Nanobody variants against a THUMP domain

The target is the THUMP domain of the probable tRNA sulfurtransferase from Streptococcus pyogenes.

Target sequence: QPIVEALKLVFGVQALSPVYKLEKSVPLLVTAVQDIMTSLYRDGLTFKIATKRSDHAFELDSRELNSLLGGAVFEVLPNIQAQMKHPDVTLKVEIRDEAAYISYEE

Starting nanobody, numbered sequentially rather than by an antibody scheme: EVQLLESGGGEVQPGGSLRLSCAASGFTFSDSYMSWYRQAPGKQREWVSTINYRGSAFYAESVKGRFTISRDNAKNTLYLQMSSLRAEDTAVYYCAKVPRLSRTELDYSLSWGQGTLVTVKP

Co-folded model of the target and the binder:
């Protein structure tokens, strides 16, 4: 089952974002990415998707995941801008043997 | 209770078409993401397509251009239009409800229908 984990803000450090632990499935990744980016969005926000696969048996590779998830963000936020260098938000997606993990850095 | 009931499976010749339906109840269909999966004999269940609550569709590379997912929120029904069918499309097709991400929700598992068999003759 997917488990959502949140990290509390650490005093004296930049705000930490939650880490979401999910079942490895494309629909859950799409849902999560869209919901997270919608919650962060403000006018002028820039973003990128950064995927990493340690589980090479997963049905999509990192290039396919970046394309799919980036497209999913544009579907719900058509005015958002992708920016590969110094984006306001990097949405990190990691596919491991035991689960998928999603987090973000501002 | 989430209920998903697939229909429309059957036998078809290569190059043929079928339309699958999934009747949904027990949840707010219009707020949900919906997916199709399939499972061929001896293989793992694999993702086919997802449609979000606004009607935007996403497809596995193996079916892109041949399959179309759609939804009718007034009828609480999910559809999969399959065309240019091939032998490798033979599988049991499953409708799935995809939960929305929430900080207060602890169960992020898919809810599954019972499946409908599609056989593409060799």
């Amino acid at each position: 089952q997917p488990i959502v984990e949140a990290l509390k803000l650490v005093f004296g450090v930049q705000a930490l974002s939650p880490v979401y632990k999910l079942e490895k499935s494309v629909p859950l990744l799409v849902t999560a990415v869209q919901d997270i980016m919608t919650s962060l969005y403000r006018d002028g926000l820039t973003f990128k998707i950064a995927t990493k696969r340690s589980d090479h048996a997963f049905e999509l590779d990192s290039r396919e995941l970046n394309s799919l998830l980036g497209g999913a963000v544009f579907e719900v936020l058509p005015n958002i801008q992708a920016q590969m260098k110094h984006p306001d938000v990097t949405l990190k997606v990691e596919i491991r043997d035991e689960a998928a993990y999603i987090s973000y850095e501002e | 209770e989430v209920q998903l009931l697939e229909s429309g499976g059957g036998e078809v010749q290569p190059g043929g078409s079928l339309r699958l339906s999934c009747a949904a109840s027990g949840f707010t269909f219009s707020d949900s993401y919906m997916s199709w999966y399939r499972q061929a004999p001896g293989k793992q269940r694999e993702w086919v397509s997802t449609i979000n609550y606004r009607g935007s569709a996403f497809y596995a590379e193996s079916v892109k251009g041949r399959f179309t997912i759609s939804r009718d929120n007034a009828k609480n029904t999910l559809y999969l239009q399959m065309s240019s069918l091939r032998a490798e499309d033979t599988a049991v097709y499953y409708c799935a409800k995809v939960p929305r991400l929430s900080r207060t929700e602890l169960d992020y598992s898919l809810s599954w229908g019972q499946g409908t068999l599609v056989t593409v003759k060799p």

Every structure and outcome here is a computational prediction, and none comes from an experiment.

1. The binder's R100 lies against target T31 and forms a salt bridge with D35. With R to I at position 100, would you expect a stronger or weaker binder? Weaker, by prediction, so the starting design stays. No reliable pose emerges, but isoleucine cannot pair with the aspartate's charge, which may be the cost.

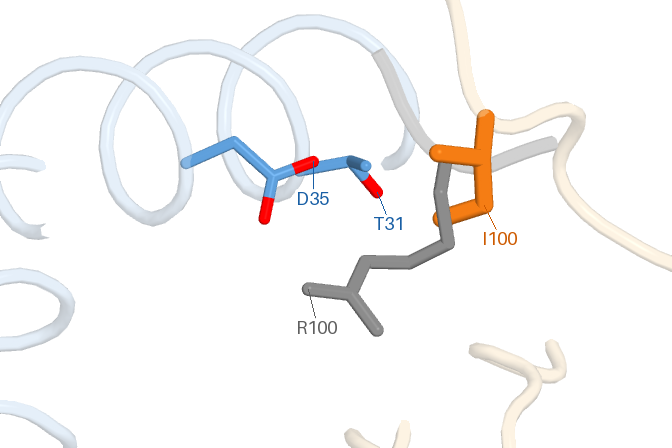
R to I at position 100, overlaid on the earlier pose, with the old side chain gray, the new orange, and target T31 and D35 blue. Only one of the repeated predictions is pictured each time, with dashes for its possible hydrogen bonds; some don't hold up in repeat predictions, and the text doesn't count them.

2. The binder's R54 grazes target V76, and its Y108 rests on P2 and V4. Does binding survive R to Q at position 54 and Y to I at position 108 intact? No, it is predicted to weaken. The variant cannot be placed with confidence; losing the broad tyrosine ring may matter, but neither mutation is tested alone.

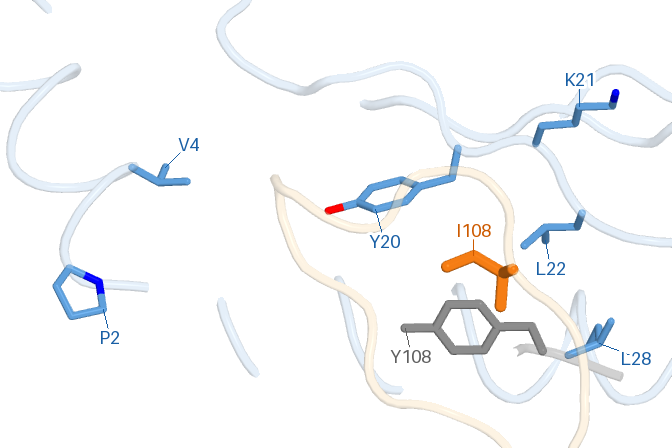
Y to I at position 108, with target P2, V4, Y20, K21, L22 and L28.

3. The binder's S56 touches target E75 and hydrogen-bonds to it. Suppose we introduce S to A at position 56: what happens to binding? It is predicted to improve, and the mutation is carried forward. Alanine still touches E75, which gains a salt bridge with binder R54. Removing the hydroxyl may free the glutamate for a charged partner.

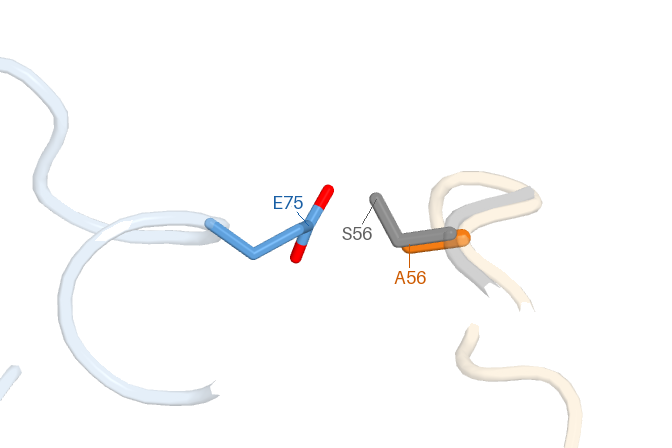
S to A at position 56, with target E75.

4. The binder's L101 sits among target Y20, A32, D35 and I36, with a backbone hydrogen bond to D35. Is L to F at position 101 a neutral change? No, it is predicted to help, and we keep it. Phenylalanine holds the same contacts and perhaps fills this largely hydrophobic patch better. Hydrogen bonds also appear from binder W47 to target E59, and from binder R103 to target Y20 and Y104.

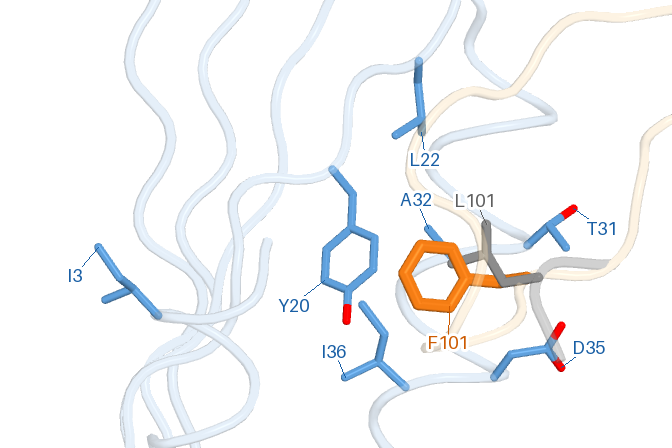
L to F at position 101, with target residues including Y20, A32, D35 and I36.

5. The binder's Y33 meets target T31 and Q34, hydrogen-bonding to the latter, while its D107 brushes K21. Would you expect Y to K at position 33 with D to T at position 107 to bind more strongly or more weakly? Far more weakly, the prediction says, and without a dependable pose. The lost tyrosine is the likelier cause, since D107 makes so little contact.

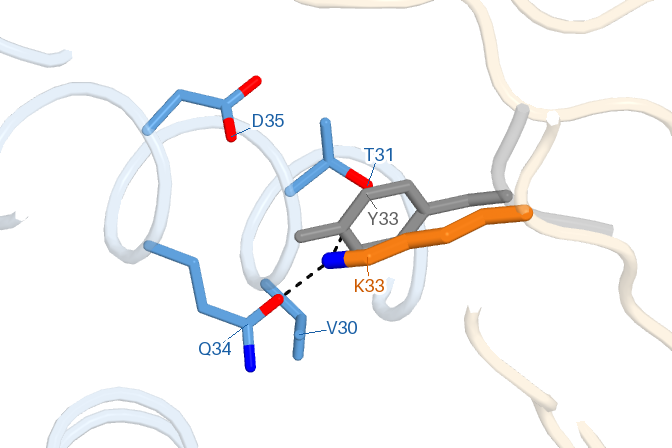
Y to K at position 33, with target V30, T31, Q34 and D35.

6. The binder's S35 touches target P27, and its N52 hydrogen-bonds to Q34 and E75. Does binding survive S to A at position 35 and N to S at position 52? Yes, and predicted binding improves, making this the best design so far. A35 stays against P27, while S52 has no lasting contact. Binder F101 reaches target L22 but loses its backbone hydrogen bond, and binder R54 and R100 lose their salt bridges. Alanine may suit the nonpolar proline ring better, though the contacts do not clearly explain the gain and either mutation could be responsible.

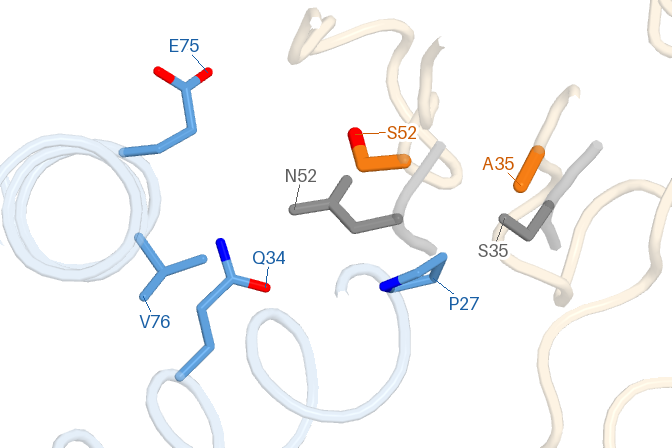
S to A at position 35 and N to S at position 52, with target P27, Q34, E75 and V76.

7. The binder's F101 nestles among target Y20, L22, T31, A32, D35 and I36; its R103 touches Y20 and I36, pairs with D35 and hydrogen-bonds to S39. What would F to W at position 101 and R to W at position 103 do? Predicted binding falls sharply. Both tryptophans keep most of the packing, and binder L110 gains a backbone hydrogen bond to target E23, but the arginine's polar bonds disappear. That loss, or crowding by two large rings, may explain it.

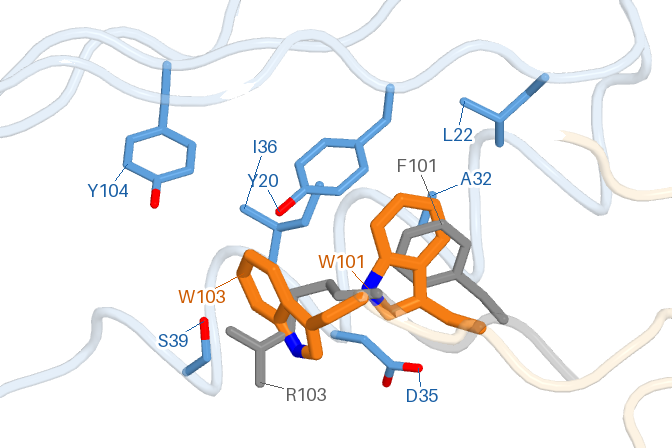
F to W at position 101 and R to W at position 103, with target residues including Y20, D35, I36 and S39.

8. The binder's Y33 leans on target T31 and hydrogen-bonds to Q34. Is Y to M at position 33 neutral? No, it is predicted to be very detrimental. Methionine reaches P27, V30 and T31 but makes no bond to Q34, and binder F58 loses target E75. Nonpolar contact apparently cannot replace a ring bearing a hydroxyl.

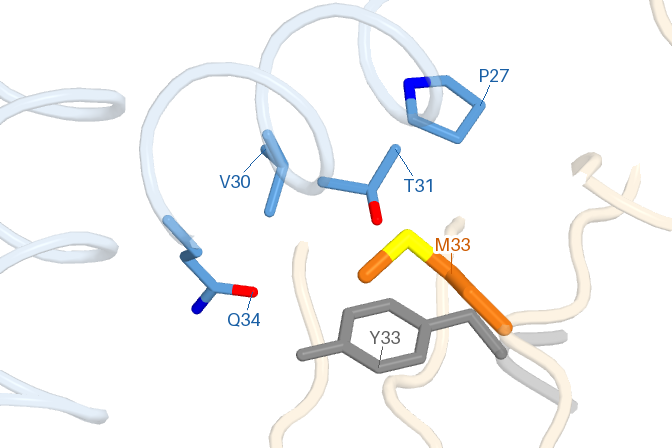
Y to M at position 33, with target P27, V30, T31 and Q34.

9. In the best design so far, R54 only skims target E75 and V76. Would R to K at position 54 give a stronger or weaker predicted binder? Neither; it is comparable, and arginine stays. Lysine finds no steady partner, and exchanging positive side chains at so loose a contact probably changes little.

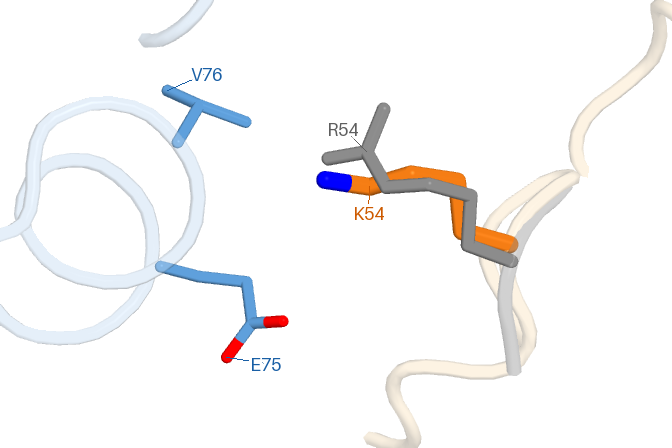
R to K at position 54, with target E75 and V76.

10. The binder's P99 rests on target L28, and its R103 engages Y20, D35, I36 and S39. Does binding survive P to N at position 99 and R to P at position 103? Yes, it is predicted to improve, and both are carried forward. The pose shifts: N99 has no stable contact, P103 touches D35, and binder F101 leaves Y20 and L22. Binder Y33 and W47 gain packing with target Q34 and L60 respectively, and binder R54 regains its salt bridge to E75. Proline restricts the backbone, so relocating it may reshape the CDR3 loop favorably.

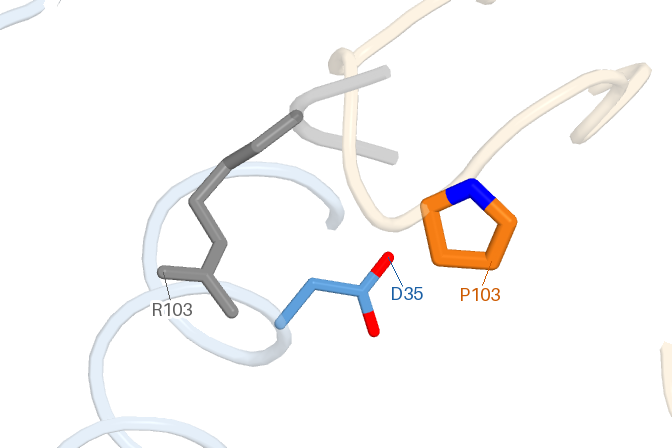
R to P at position 103, with target D35 and the old binder overlaid on the new pose.

11. The binder's A35 and T50 both touch target P27. Suppose we make A to M at position 35 and T to V at position 50: what happens? Predicted binding weakens greatly, with no trustworthy pose. Methionine may be too long for the space beside P27, although the valine could contribute.

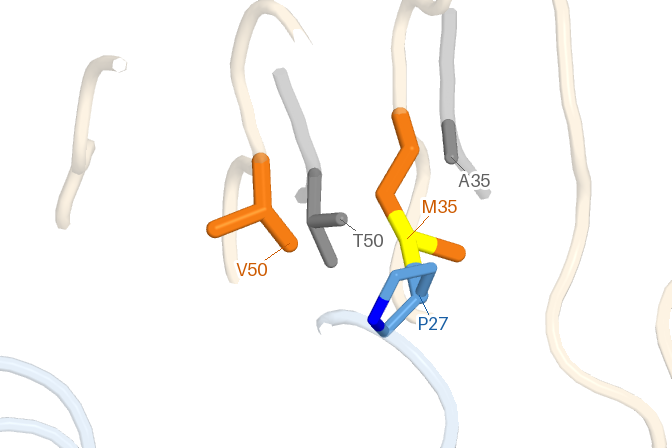
A to M at position 35 and T to V at position 50, with target P27.

12. The binder's F58 covers target V30, L68 and A72. Is F to H at position 58 neutral? No, the predicted harm is large. Histidine merely grazes L68, and binder Y33, R54 and L106 lose contacts with target T31, E75 and L22 respectively. A smaller, more polar ring seems poorly matched to this hydrophobic surface.

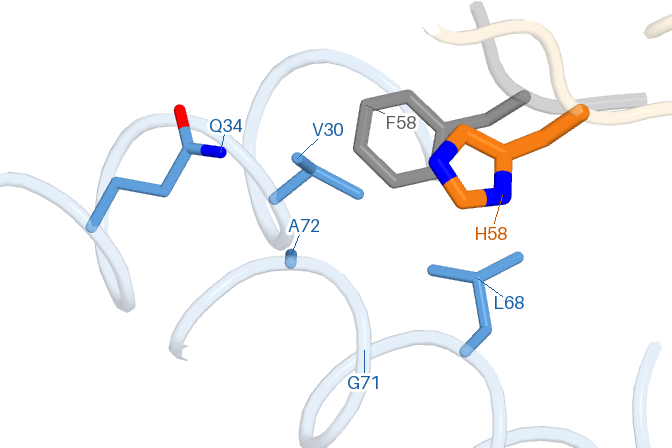
F to H at position 58, with target V30, Q34, L68, G71 and A72.

13. The binder's L110 lies against target L28. With L to G at position 110, would you expect stronger or weaker binding? Far weaker, as computed, and no pose is convincing. Glycine removes the leucine-to-leucine contact and may also loosen the loop.

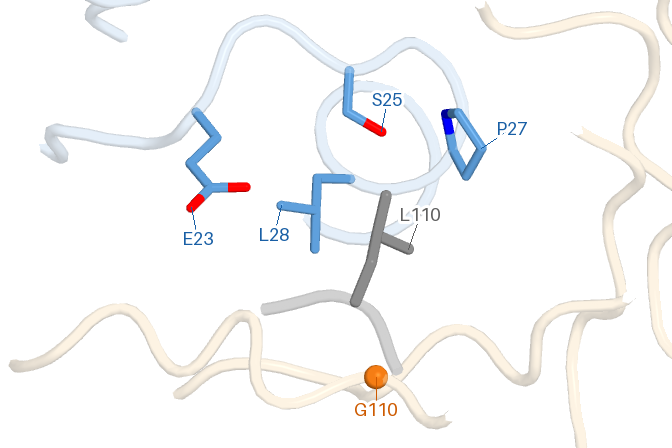
L to G at position 110, with target E23, S25, P27 and L28.

14. The binder's Y33 contacts target T31 and hydrogen-bonds to Q34, while its P103 touches D35. Does binding survive Y to D at position 33 and P to T at position 103? No, it is predicted to weaken severely, leaving the pose uncertain. Aspartate lacks tyrosine's ring and reach, and threonine may relax the loop; either could be at fault.

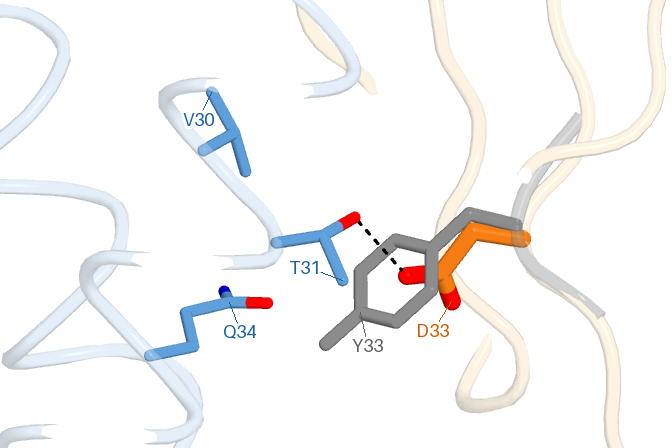
Y to D at position 33, with target V30, T31 and Q34.

15. The binder's F101 now lacks a steady contact, while its L106 sits among target Y20, L22, A32 and I36. What would follow from F to L at position 101 and L to P at position 106? Binding is predicted to weaken. L101 is likewise unengaged, and P106 keeps only Y20, though binder V98 gains target T31. Uncovering the hydrophobic patch is a plausible cause.

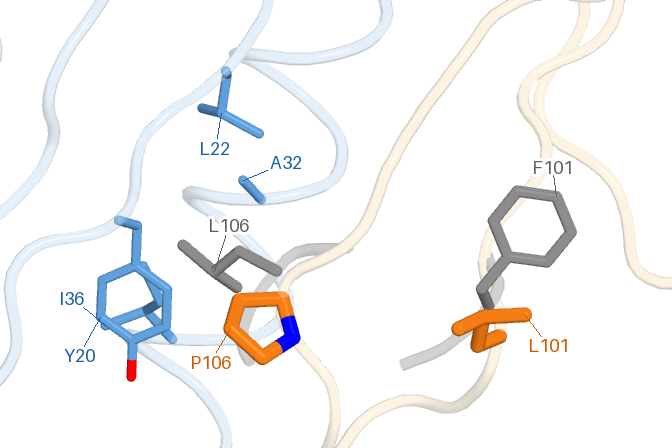
F to L at position 101 and L to P at position 106, with target Y20, L22, A32 and I36.

16. The binder's L106 fills that same patch, and its S109 brushes target L28. Is L to M at position 106 with S to W at position 109 neutral? No, it is predicted to be detrimental. M106 retains Y20 and I36 but loses L22 and A32, W109 hardly reaches L28, and binder V98 gains target T31. Branched leucine may fit the patch better, though tryptophan's effect cannot be separated.

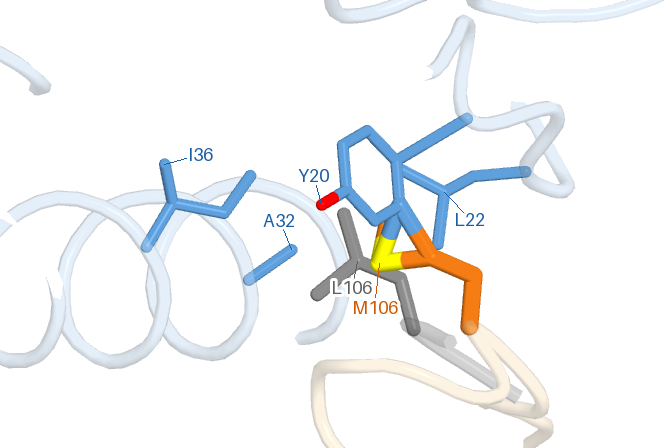
L to M at position 106, with target Y20, L22, A32 and I36.

17. Consider again the binder's F58, over target V30, L68 and A72. Would F to M at position 58 strengthen or weaken predicted binding? It weakens it. Methionine keeps those partners, but binder Y33 loses target T31. A flexible nonpolar chain seems to serve better than histidine, yet less well than a flat hydrophobic ring.

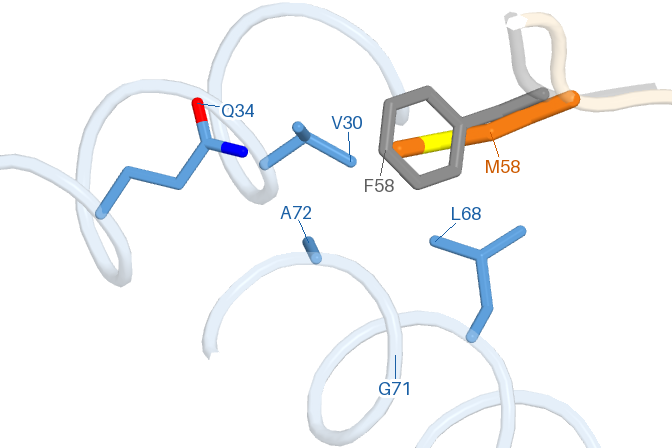
F to M at position 58, with target V30, Q34, L68, G71 and A72.

18. Target L28 is lightly touched by binder S109 and more firmly by L110. Does binding survive S to F at position 109 and L to Q at position 110? No, predicted binding drops steeply, with no reliable pose. Polar glutamine probably makes a poor partner for L28, which fits the glycine result, although phenylalanine may share the blame.

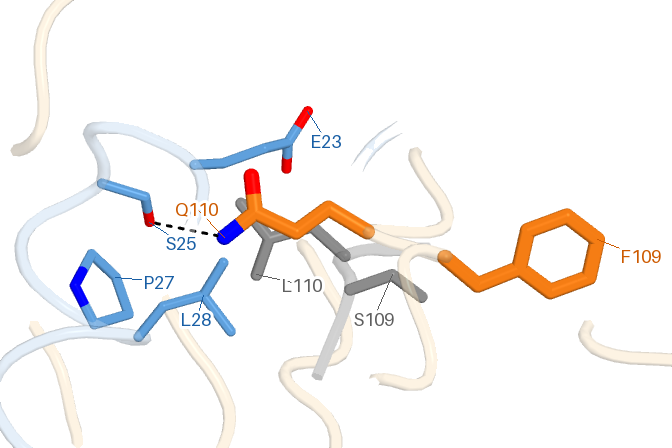
S to F at position 109 and L to Q at position 110, with target E23, S25, P27 and L28.

19. The binder's A56 touches target E75, and its R100 meets T31 and again forms a salt bridge with D35. Suppose we introduce A to Y at position 56 and R to K at position 100: what happens? Predicted binding weakens. Both new residues preserve those contacts, but binder L106 and Y108 lose target L22. The local contacts do not explain the result; a small displacement of CDR3 might.

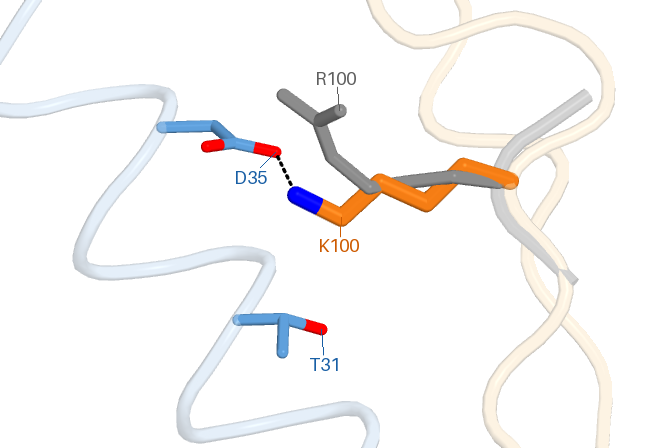
R to K at position 100, with target T31 and D35.

The best overall is design 10, predicted to bind far better than the start. It carries S to A at positions 35 and 56, N to S at 52, P to N at 99, L to F at 101 and R to P at 103.

Final sequence: EVQLLESGGGEVQPGGSLRLSCAASGFTFSDSYMAWYRQAPGKQREWVSTISYRGAAFYAESVKGRFTISRDNAKNTLYLQMSSLRAEDTAVYYCAKVNRFSPTELDYSLSWGQGTLVTVKP

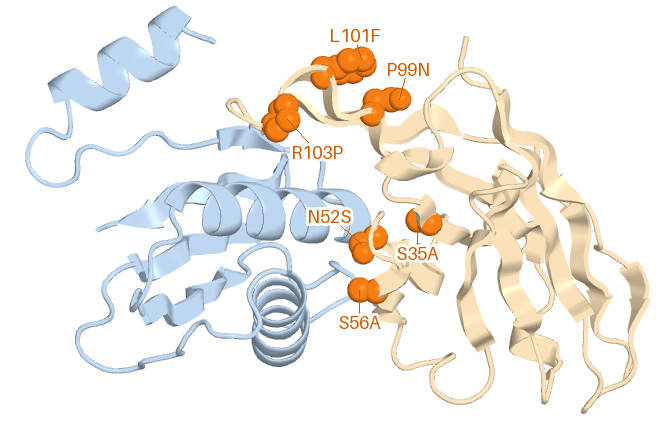
The final complex, with the target pale blue, the binder pale orange, and side chains that differ from the start as orange spheres.

What, then, does this target want? The predictions favor well-fitted hydrophobic side chains: phenylalanine at binder position 58 over target V30, L68 and A72, leucine at 110 against L28, and leucine at 106 among Y20, L22, A32 and I36, with binder Y108 alongside. They favor small residues at binder positions 35 and 56, facing target P27 and E75, while binder Y37, W47, T50 and V98 also surround P27. For polar contacts, they favor tyrosine at 33, hydrogen-bonded to target Q34, and arginine at 100, paired with target D35. Asparagine at 99 and proline at 103 are favored as a pair, perhaps for loop shape.

The predictions argue against replacing the binder's aromatic residues at 33 and 58, removing the charge at 100, or stripping away the leucine at 110. Less certainly, because these mutations come in pairs, they also discourage bulk at 35, a polar side chain at 110, substitutes for leucine at 106, and tryptophans at both 101 and 103.